The target is an SCP2 domain-containing protein from Actinomadura, possibly a single domain of it, with the sequence: MSEIVIPDLDDAGEVERFLDRIGGPDDLRALLDAPGVDDPAIDAFVDAAGPSRVLDRLFAIMGERFVPERAGDAAGVVQWSVGTPSGVFTYHVAIADGRARGERGAYTGAVVSLRISAPDLLRLCAGRLHPVTGFTSGKIELQGDMMFGARLSGWFDH

The starting design is a 64-residue minibinder with the sequence: SFEEFLRRFQKMRRELRRQVEKAERRAEEQGDPDARELIEKLDQAFIQFAEQYQRLWKRYRRSQ

Predicted complex (target, then binder):
Amino acid sequence: MSEIVIPDLDDAGEVERFLDRIGGPDDLRALLDAPGVDDPAIDAFVDAAGPSRVLDRLFAIMGERFVPERAGDAAGVVQWSVGTPSGVFTYHVAIADGRARGERGAYTGAVVSLRISAPDLLRLCAGRLHPVTGFTSGKIELQGDMMFGARLSGWFDH
Amino acid sequence: SFEEFLRRFQKMRRELRRQVEKAERRAEEQGDPDARELIEKLDQAFIQFAEQYQRLWKRYRRSQ
């Protein structure tokens, strides 16, 4: 997927097949490098492919970038509120036993909550937006255990 | 007061932003930024910020 051609968003089959081929950060970076890909273009793609379908993929990619050696025996749940034009989608990422697993839905016991737009989440998963850069620019709003949130950024390969 | 906490928090966030921007400019000036070195510097800055935040939060809680 290193040579990305943006699908015709009016062709649902082409959009679905395109999404099915996105397997990792390299594919996300190739998408971001394609001509004309900006926040509106990403939002339009997310809407066309289905927000939950795209977000499921992005959180799966995030989980695969988790580096167990950096996290040690850390454990906790981070709640993610992802903004799209059609609404806010909530996911939680559970860090435990050397794994980071993302699932749909809120989590009452989350130690950190954060808000991010879908385009910025895509950039984060692609390694094009560092968590601290997002935090200081207002692209990522972080609440809760600030130390856990800061350490979290170091547990993922960028 | 909570207002004092917020004022100090915003000052800390602005200082962190300046550190991040400086590190990013330095990496860019070296041609093709070394993503690993830049990422390590950003991670360290974030941890230091979080430590300062914990101290600020503890002081605020004690003043309540």

The site is largely helical. Target residues V132, F135, M146, M147 and A150 provide a nonpolar surface, accompanied by the polar H130, T133, T136 and S153. Helix 1 of the binder lies mainly against the stretch from V132 to T136, while helix 2 reaches from H130 and H158 to the two methionines. All structures and binding changes described here are computational predictions, not measurements. Each mutant is compared with the best design so far, termed the template, and every mutation is in the binder.

The pair L42→Y and F46→Y is predicted to diminish affinity sharply. In the template, these helix 2 residues share target V132, with L42 also meeting H130 and F46 meeting F135, A150 and S153. The mutant has no reliably placed complex. Added bulk and hydroxyl groups may suit this surface poorly, although the pair does not separate the two effects.

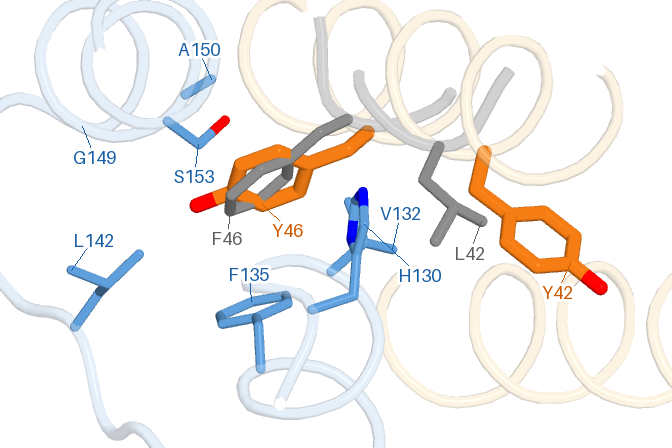
L42→Y and F46→Y, with old side chains in gray, new ones in orange and target residues, including H130, V132 and F135, in blue. Throughout, dashed lines are the polar contacts of just the one model drawn; the discussion ignores those that don't recur across predictions.

In this binder, I39→Y with E51→I greatly reduces predicted binding. On helix 2, I39 originally rests against target H130 and H158, and E51 against M147. Neither replacement can be located with confidence. A tyrosine ring might crowd the histidines, or branched isoleucine might fit M147 less well than flexible glutamate.

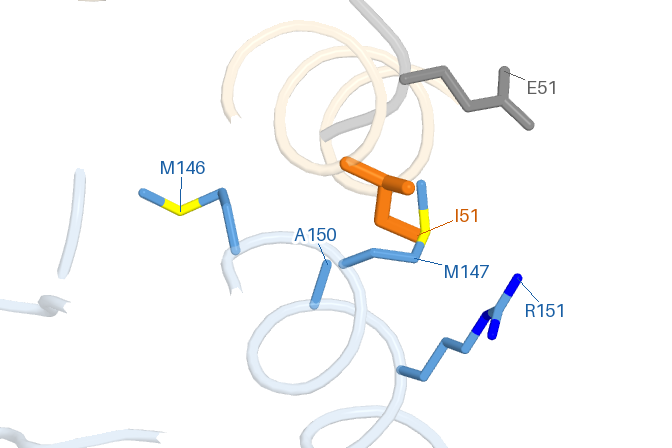
E51→I, overlaid on the template's pose, near target M146, M147, A150 and R151.

F49→M in helix 2 is expected to lower affinity for the target substantially. F49 lies against target F135 and M146, and with methionine the binding mode becomes uncertain. Since methionine is also nonpolar, the result suggests that the flat, rigid shape of the ring matters beyond its hydrophobicity.

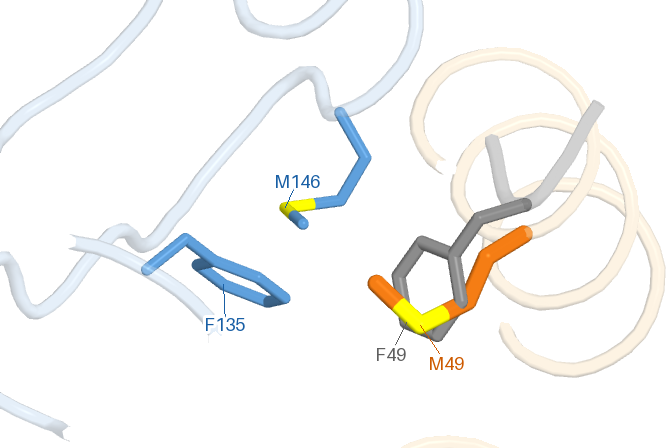
F49→M beside target F135 and M146.

R17→N with F49→N seems, in the prediction, to weaken affinity severely. The template sets R17 of helix 1 against target T136 and F49 against F135 and M146, whereas the mutant yields no dependable arrangement. Losing the ring is a plausible cause, given the methionine result, but shortening residue 17 may contribute.

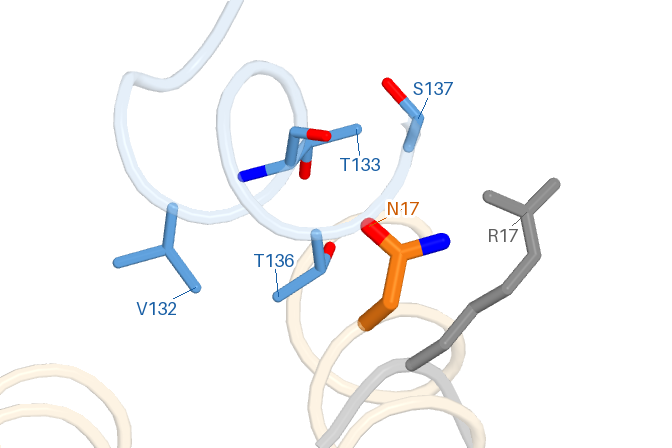
R17→N with target V132, T133, T136 and S137.

Combining L16→I and F46→L strongly reduces modelled binding. L16 and F46 converge from separate helices on target V132 and F135, with L16 also touching T136. Both replacements are hydrophobic, yet the complex becomes poorly defined. The fit probably depends on shape, which changes when a branch moves closer to the backbone or a ring is removed.

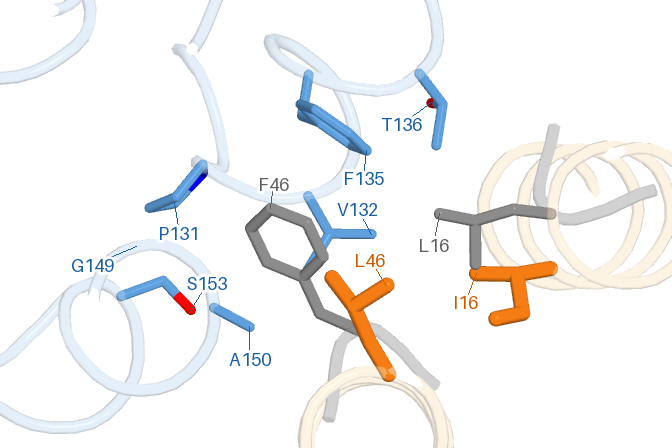
L16→I and F46→L around target V132, F135, T136 and A150.

F46→Y alone is expected to lower affinity considerably. The contacts of F46 with target V132, F135, A150 and S153 give way to an uncertain placement. The only addition is a hydroxyl, which may lack room or a hydrogen-bonding partner here. This mutation could by itself account for the loss in the double tyrosine mutant.

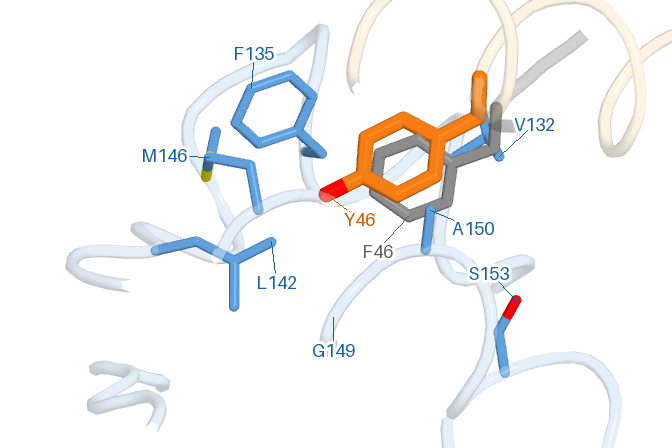
F46→Y among target V132, F135, L142, A150 and S153.

D43→L appears to diminish computed affinity markedly. D43, on helix 2, forms a hydrogen bond with target H130, which a leucine side chain cannot do, and the mutant is not convincingly docked. The two residues are similarly branched, so polarity is the likely requirement.

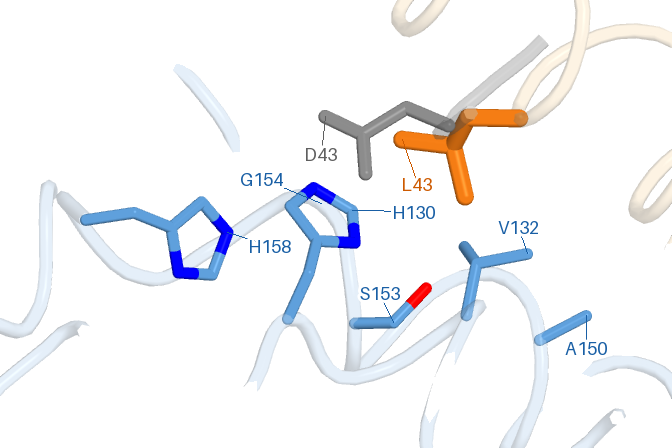
D43→L near target H130, S153, G154 and H158.

At the same position, D43→N boosts predicted binding. Asparagine keeps the hydrogen bond to target H130 while removing a negative charge. A small, neutral, polar group may be cheaper to shield from water than a carboxylate, although the unchanged contact does not itself explain the gain. This mutant becomes the template.

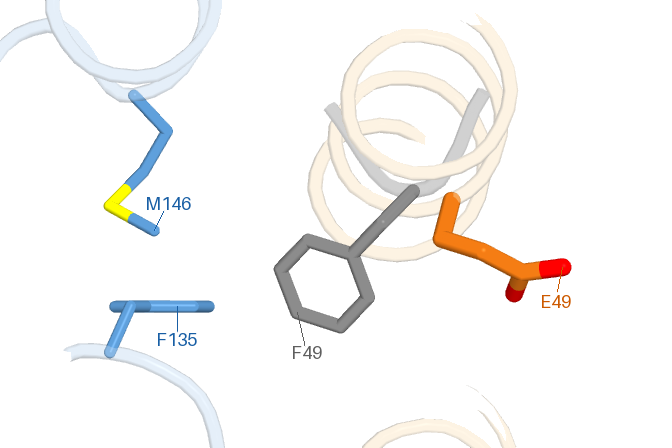
F49→E beside target F135 and M146.



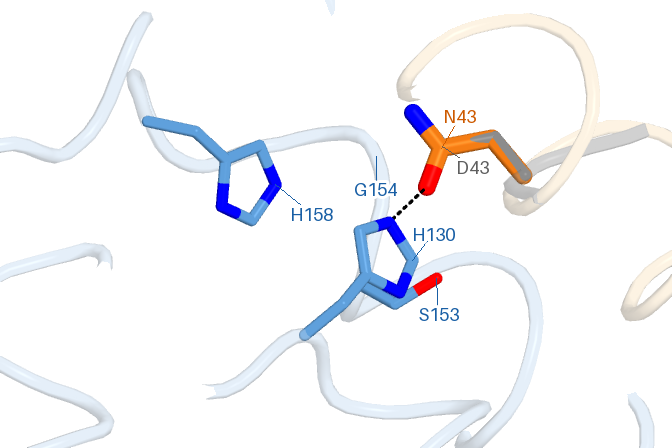
D43→N near target H130, S153, G154 and H158.

Between those two mutants at position 43 comes F49→E, made in the starting design, which is expected to lower affinity steeply. It replaces the ring lying on target F135 and M146 with a carboxylate, probably costly to bury there, and gives no trustworthy complex. Only D43→N is carried forward.

R17→H, V20→A and L42→F together seem to cut predicted affinity drastically. In the template, R17 meets target T136 and S137, V20 meets V132 and T133, and L42 meets H130 and V132. The new contacts cannot be assigned. Shrinking one neighbour of V132 while enlarging another may spoil the fit, but no single mutation can be blamed.

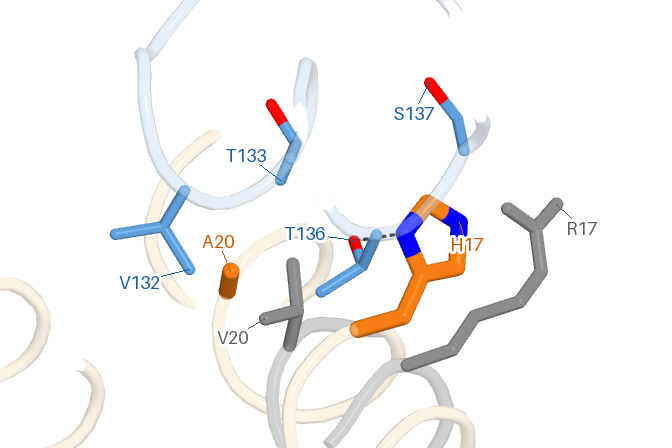
R17→H and V20→A with target V132, T133, T136 and S137.

In this binder, the combination R13→K, R36→Q and Q54→E boosts modelled binding. On helix 1, lysine preserves the arginine's contact with target F135 and its hydrogen bond to that residue's backbone. On helix 2, Q36 grazes target R70, where R36 has no steady partner, and E54 retains the contact with M147 despite lying near the similarly charged D145. Removing a positive charge near R70 might help, but the contacts do not identify the source of the gain. All three mutations enter the template.

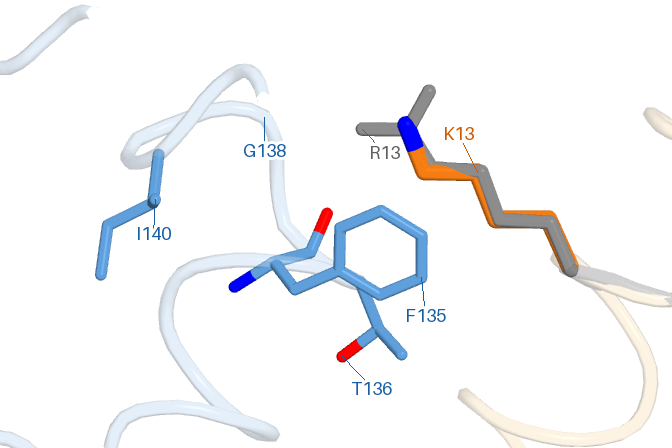
R13→K beside target F135, T136, G138 and I140.

E24→Y with I47→M is expected to lower affinity for the target sharply. Tyrosine, on helix 1, keeps the hydrogen bond that glutamate makes to target T133. Methionine, on helix 2, stays against A150 and R151 but loses the isoleucine's contact with M147. Either that loss or the larger, uncharged residue 24 could be responsible, so retaining a hydrogen bond is no guarantee of an equivalent interface.

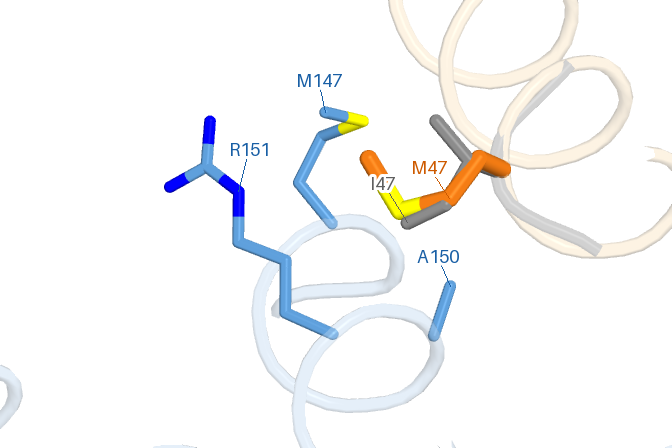
I47→M beside target M147, A150 and R151.

K13→W, L16→N and E24→L are jointly predicted to diminish affinity greatly. These helix 1 positions originally engage target F135, the patch formed by V132, F135 and T136, and T133, respectively. The mutant has no well-defined bound position. It puts a polar group on a largely nonpolar patch and a nonpolar group in place of a hydrogen-bonding one, and either mismatch may matter, as may the bulky tryptophan.

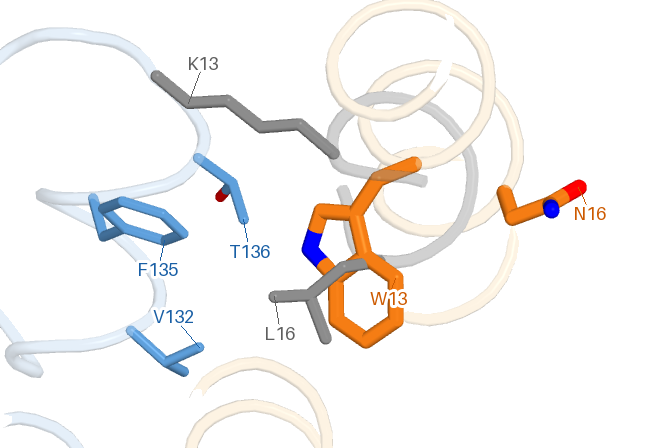
K13→W and L16→N, overlaid on the template's pose, with target V132, F135 and T136.

Introducing K13→Y, L16→W and Y53→F severely reduces computed binding. K13 and L16 both contact target F135, while Y53 on helix 2 rests on M146, and none of the replacements is placed reliably. Two large rings around F135 may overcrowd helix 1, though the effect of removing the Y53 hydroxyl is unresolved.

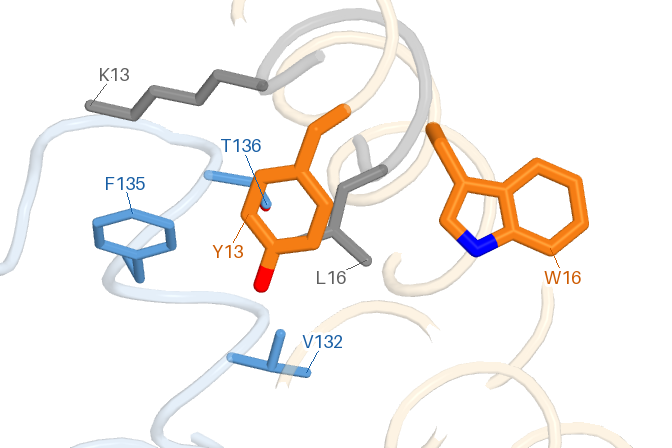
K13→Y and L16→W, overlaid on the template's pose, with target V132, F135 and T136.

L16→S on its own is expected to lower affinity substantially. Leucine spans target V132, F135 and T136, and with serine the docking becomes uncertain. Serine is probably too short and polar to cover this patch. A preference for leucine's size and shape would also fit the isoleucine, asparagine and tryptophan mutants, although each carries other changes.

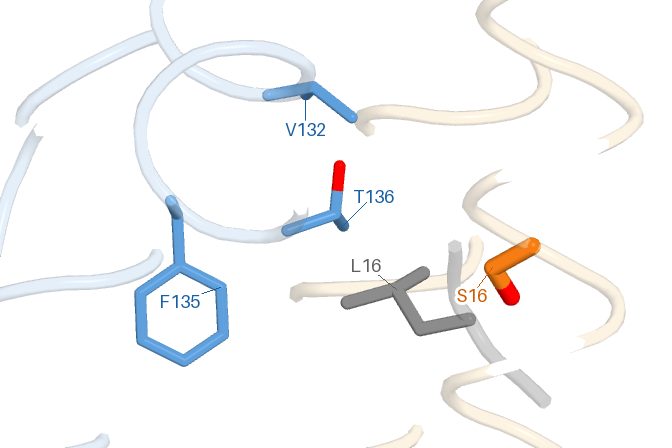
L16→S facing target V132, F135 and T136.

L6→E, F9→Y and R17→Q, all in helix 1, seem to leave predicted affinity essentially intact. Residue 6 has no steady target contact in either form, residue 9 only brushes target F135 and M146 with either ring, and glutamine lies against T136 as arginine does. These positions appear to tolerate such changes, but without a gain the template is retained.

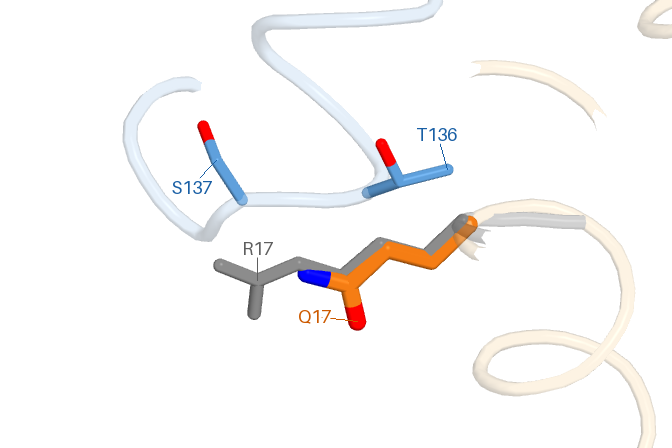
R17→Q beside target T136 and S137.

In this binder, E24→L, L42→Y and N43→Y together reduce modelled binding steeply. The template has hydrogen bonds from E24 to target T133 and from N43 to H130, with L42 against H130 and V132. No credible complex emerges for the mutant. Leucine cannot supply the bond to T133, and adjacent tyrosines may be too large for the space around H130.

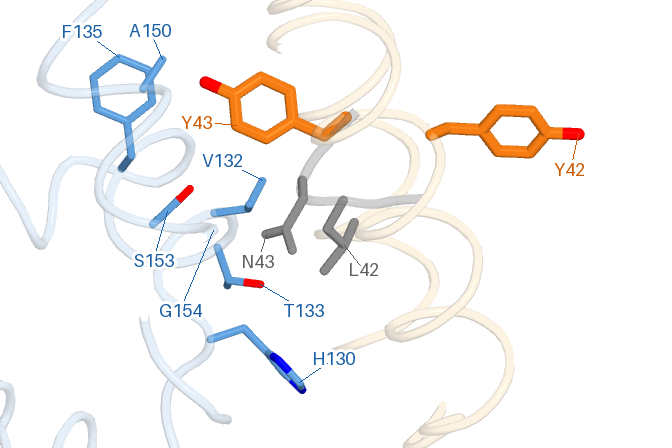
L42→Y and N43→Y near target H130, V132, T133 and S153.

The helix 2 mutations L42→Y, F49→Y and A50→R are expected to lower affinity markedly. L42 originally contacts target H130 and V132, F49 contacts F135 and M146, and A50 sits against M146 and M147. The mutant's placement is unreliable. A long, charged arginine seems ill suited to the space alanine occupies, but both other positions are also altered in earlier unfavorable mutants.

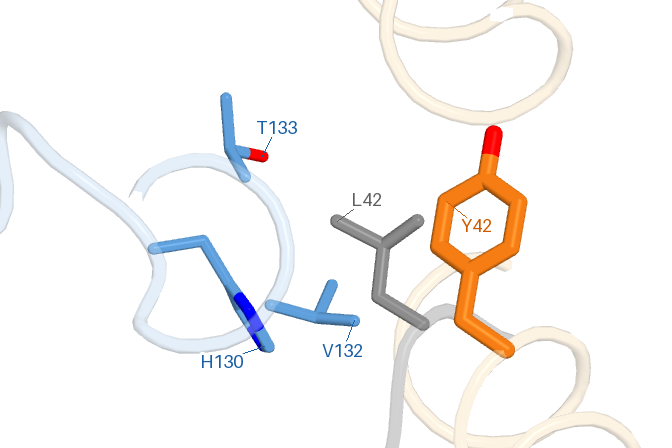
L42→Y, overlaid on the template's pose, with target H130, V132 and T133.

A35→P with I39→S seems to enhance predicted affinity. Residue 35 in helix 2 has no steady target contact before or after, whereas residue 39 exchanges packing against target H158 for a hydrogen bond to H130. The interface also adjusts elsewhere: binder F9 settles against M146, L16 and V20 lose contact with V132, and N43 gives up its bond to H130. Serine may be a better partner for the histidine, and proline may alter the local backbone, but their contributions are not separated. Both mutations are kept.

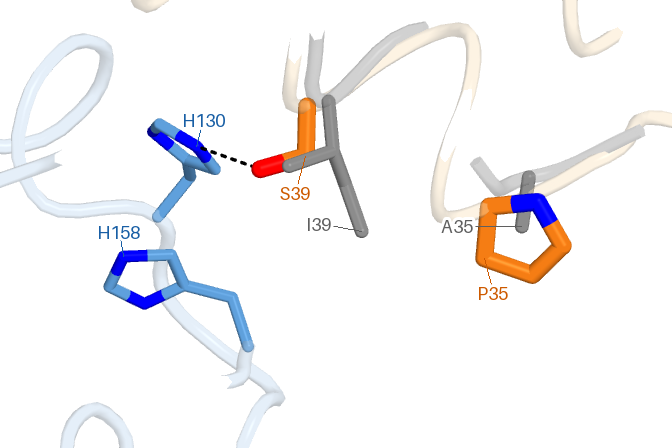
A35→P and I39→S with target H130 and H158.

This mutant is the best design overall, with a confidently modelled interface and predicted binding far better than that of the starting design. It carries R13→K, A35→P, R36→Q, I39→S, D43→N and Q54→E, giving the sequence: SFEEFLRRFQKMKRELRRQVEKAERRAEEQGDPDPQELSEKLNQAFIQFAEQYERLWKRYRRSQ

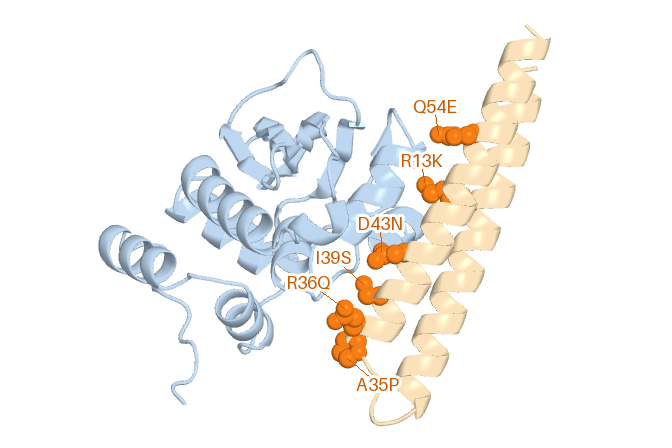
The final complex, with the target in pale blue, the binder in pale orange and side chains that differ from the start as orange spheres.

For this target, the predictions favor a closely fitted hydrophobic centre around F135, supplied by leucine at binder position 16 and phenylalanines at 46 and 49. Single mutations at each are very costly, even the addition of a hydroxyl at 46 or the substitution of methionine at 49. The best design also retains L42 against target H130 and V132, I47 against A150 and R151, and the small A50 against M146 and M147, although the evidence for these comes only from combined mutations.

Around that centre, the predictions favor small, neutral, polar side chains near target H130. In the final complex, binder S39 forms a hydrogen bond with H130 and N43 with S153, while E24 keeps its bond to T133. Lysine at 13 and glutamate at 54 are accommodated, and positions 6, 9 and 17 allow some variation. The changes to avoid are polar or charged groups in the hydrophobic centre, reshaping of its side chains, leucine at 43 and, less certainly, large aromatic residues at 39, 42 and 43.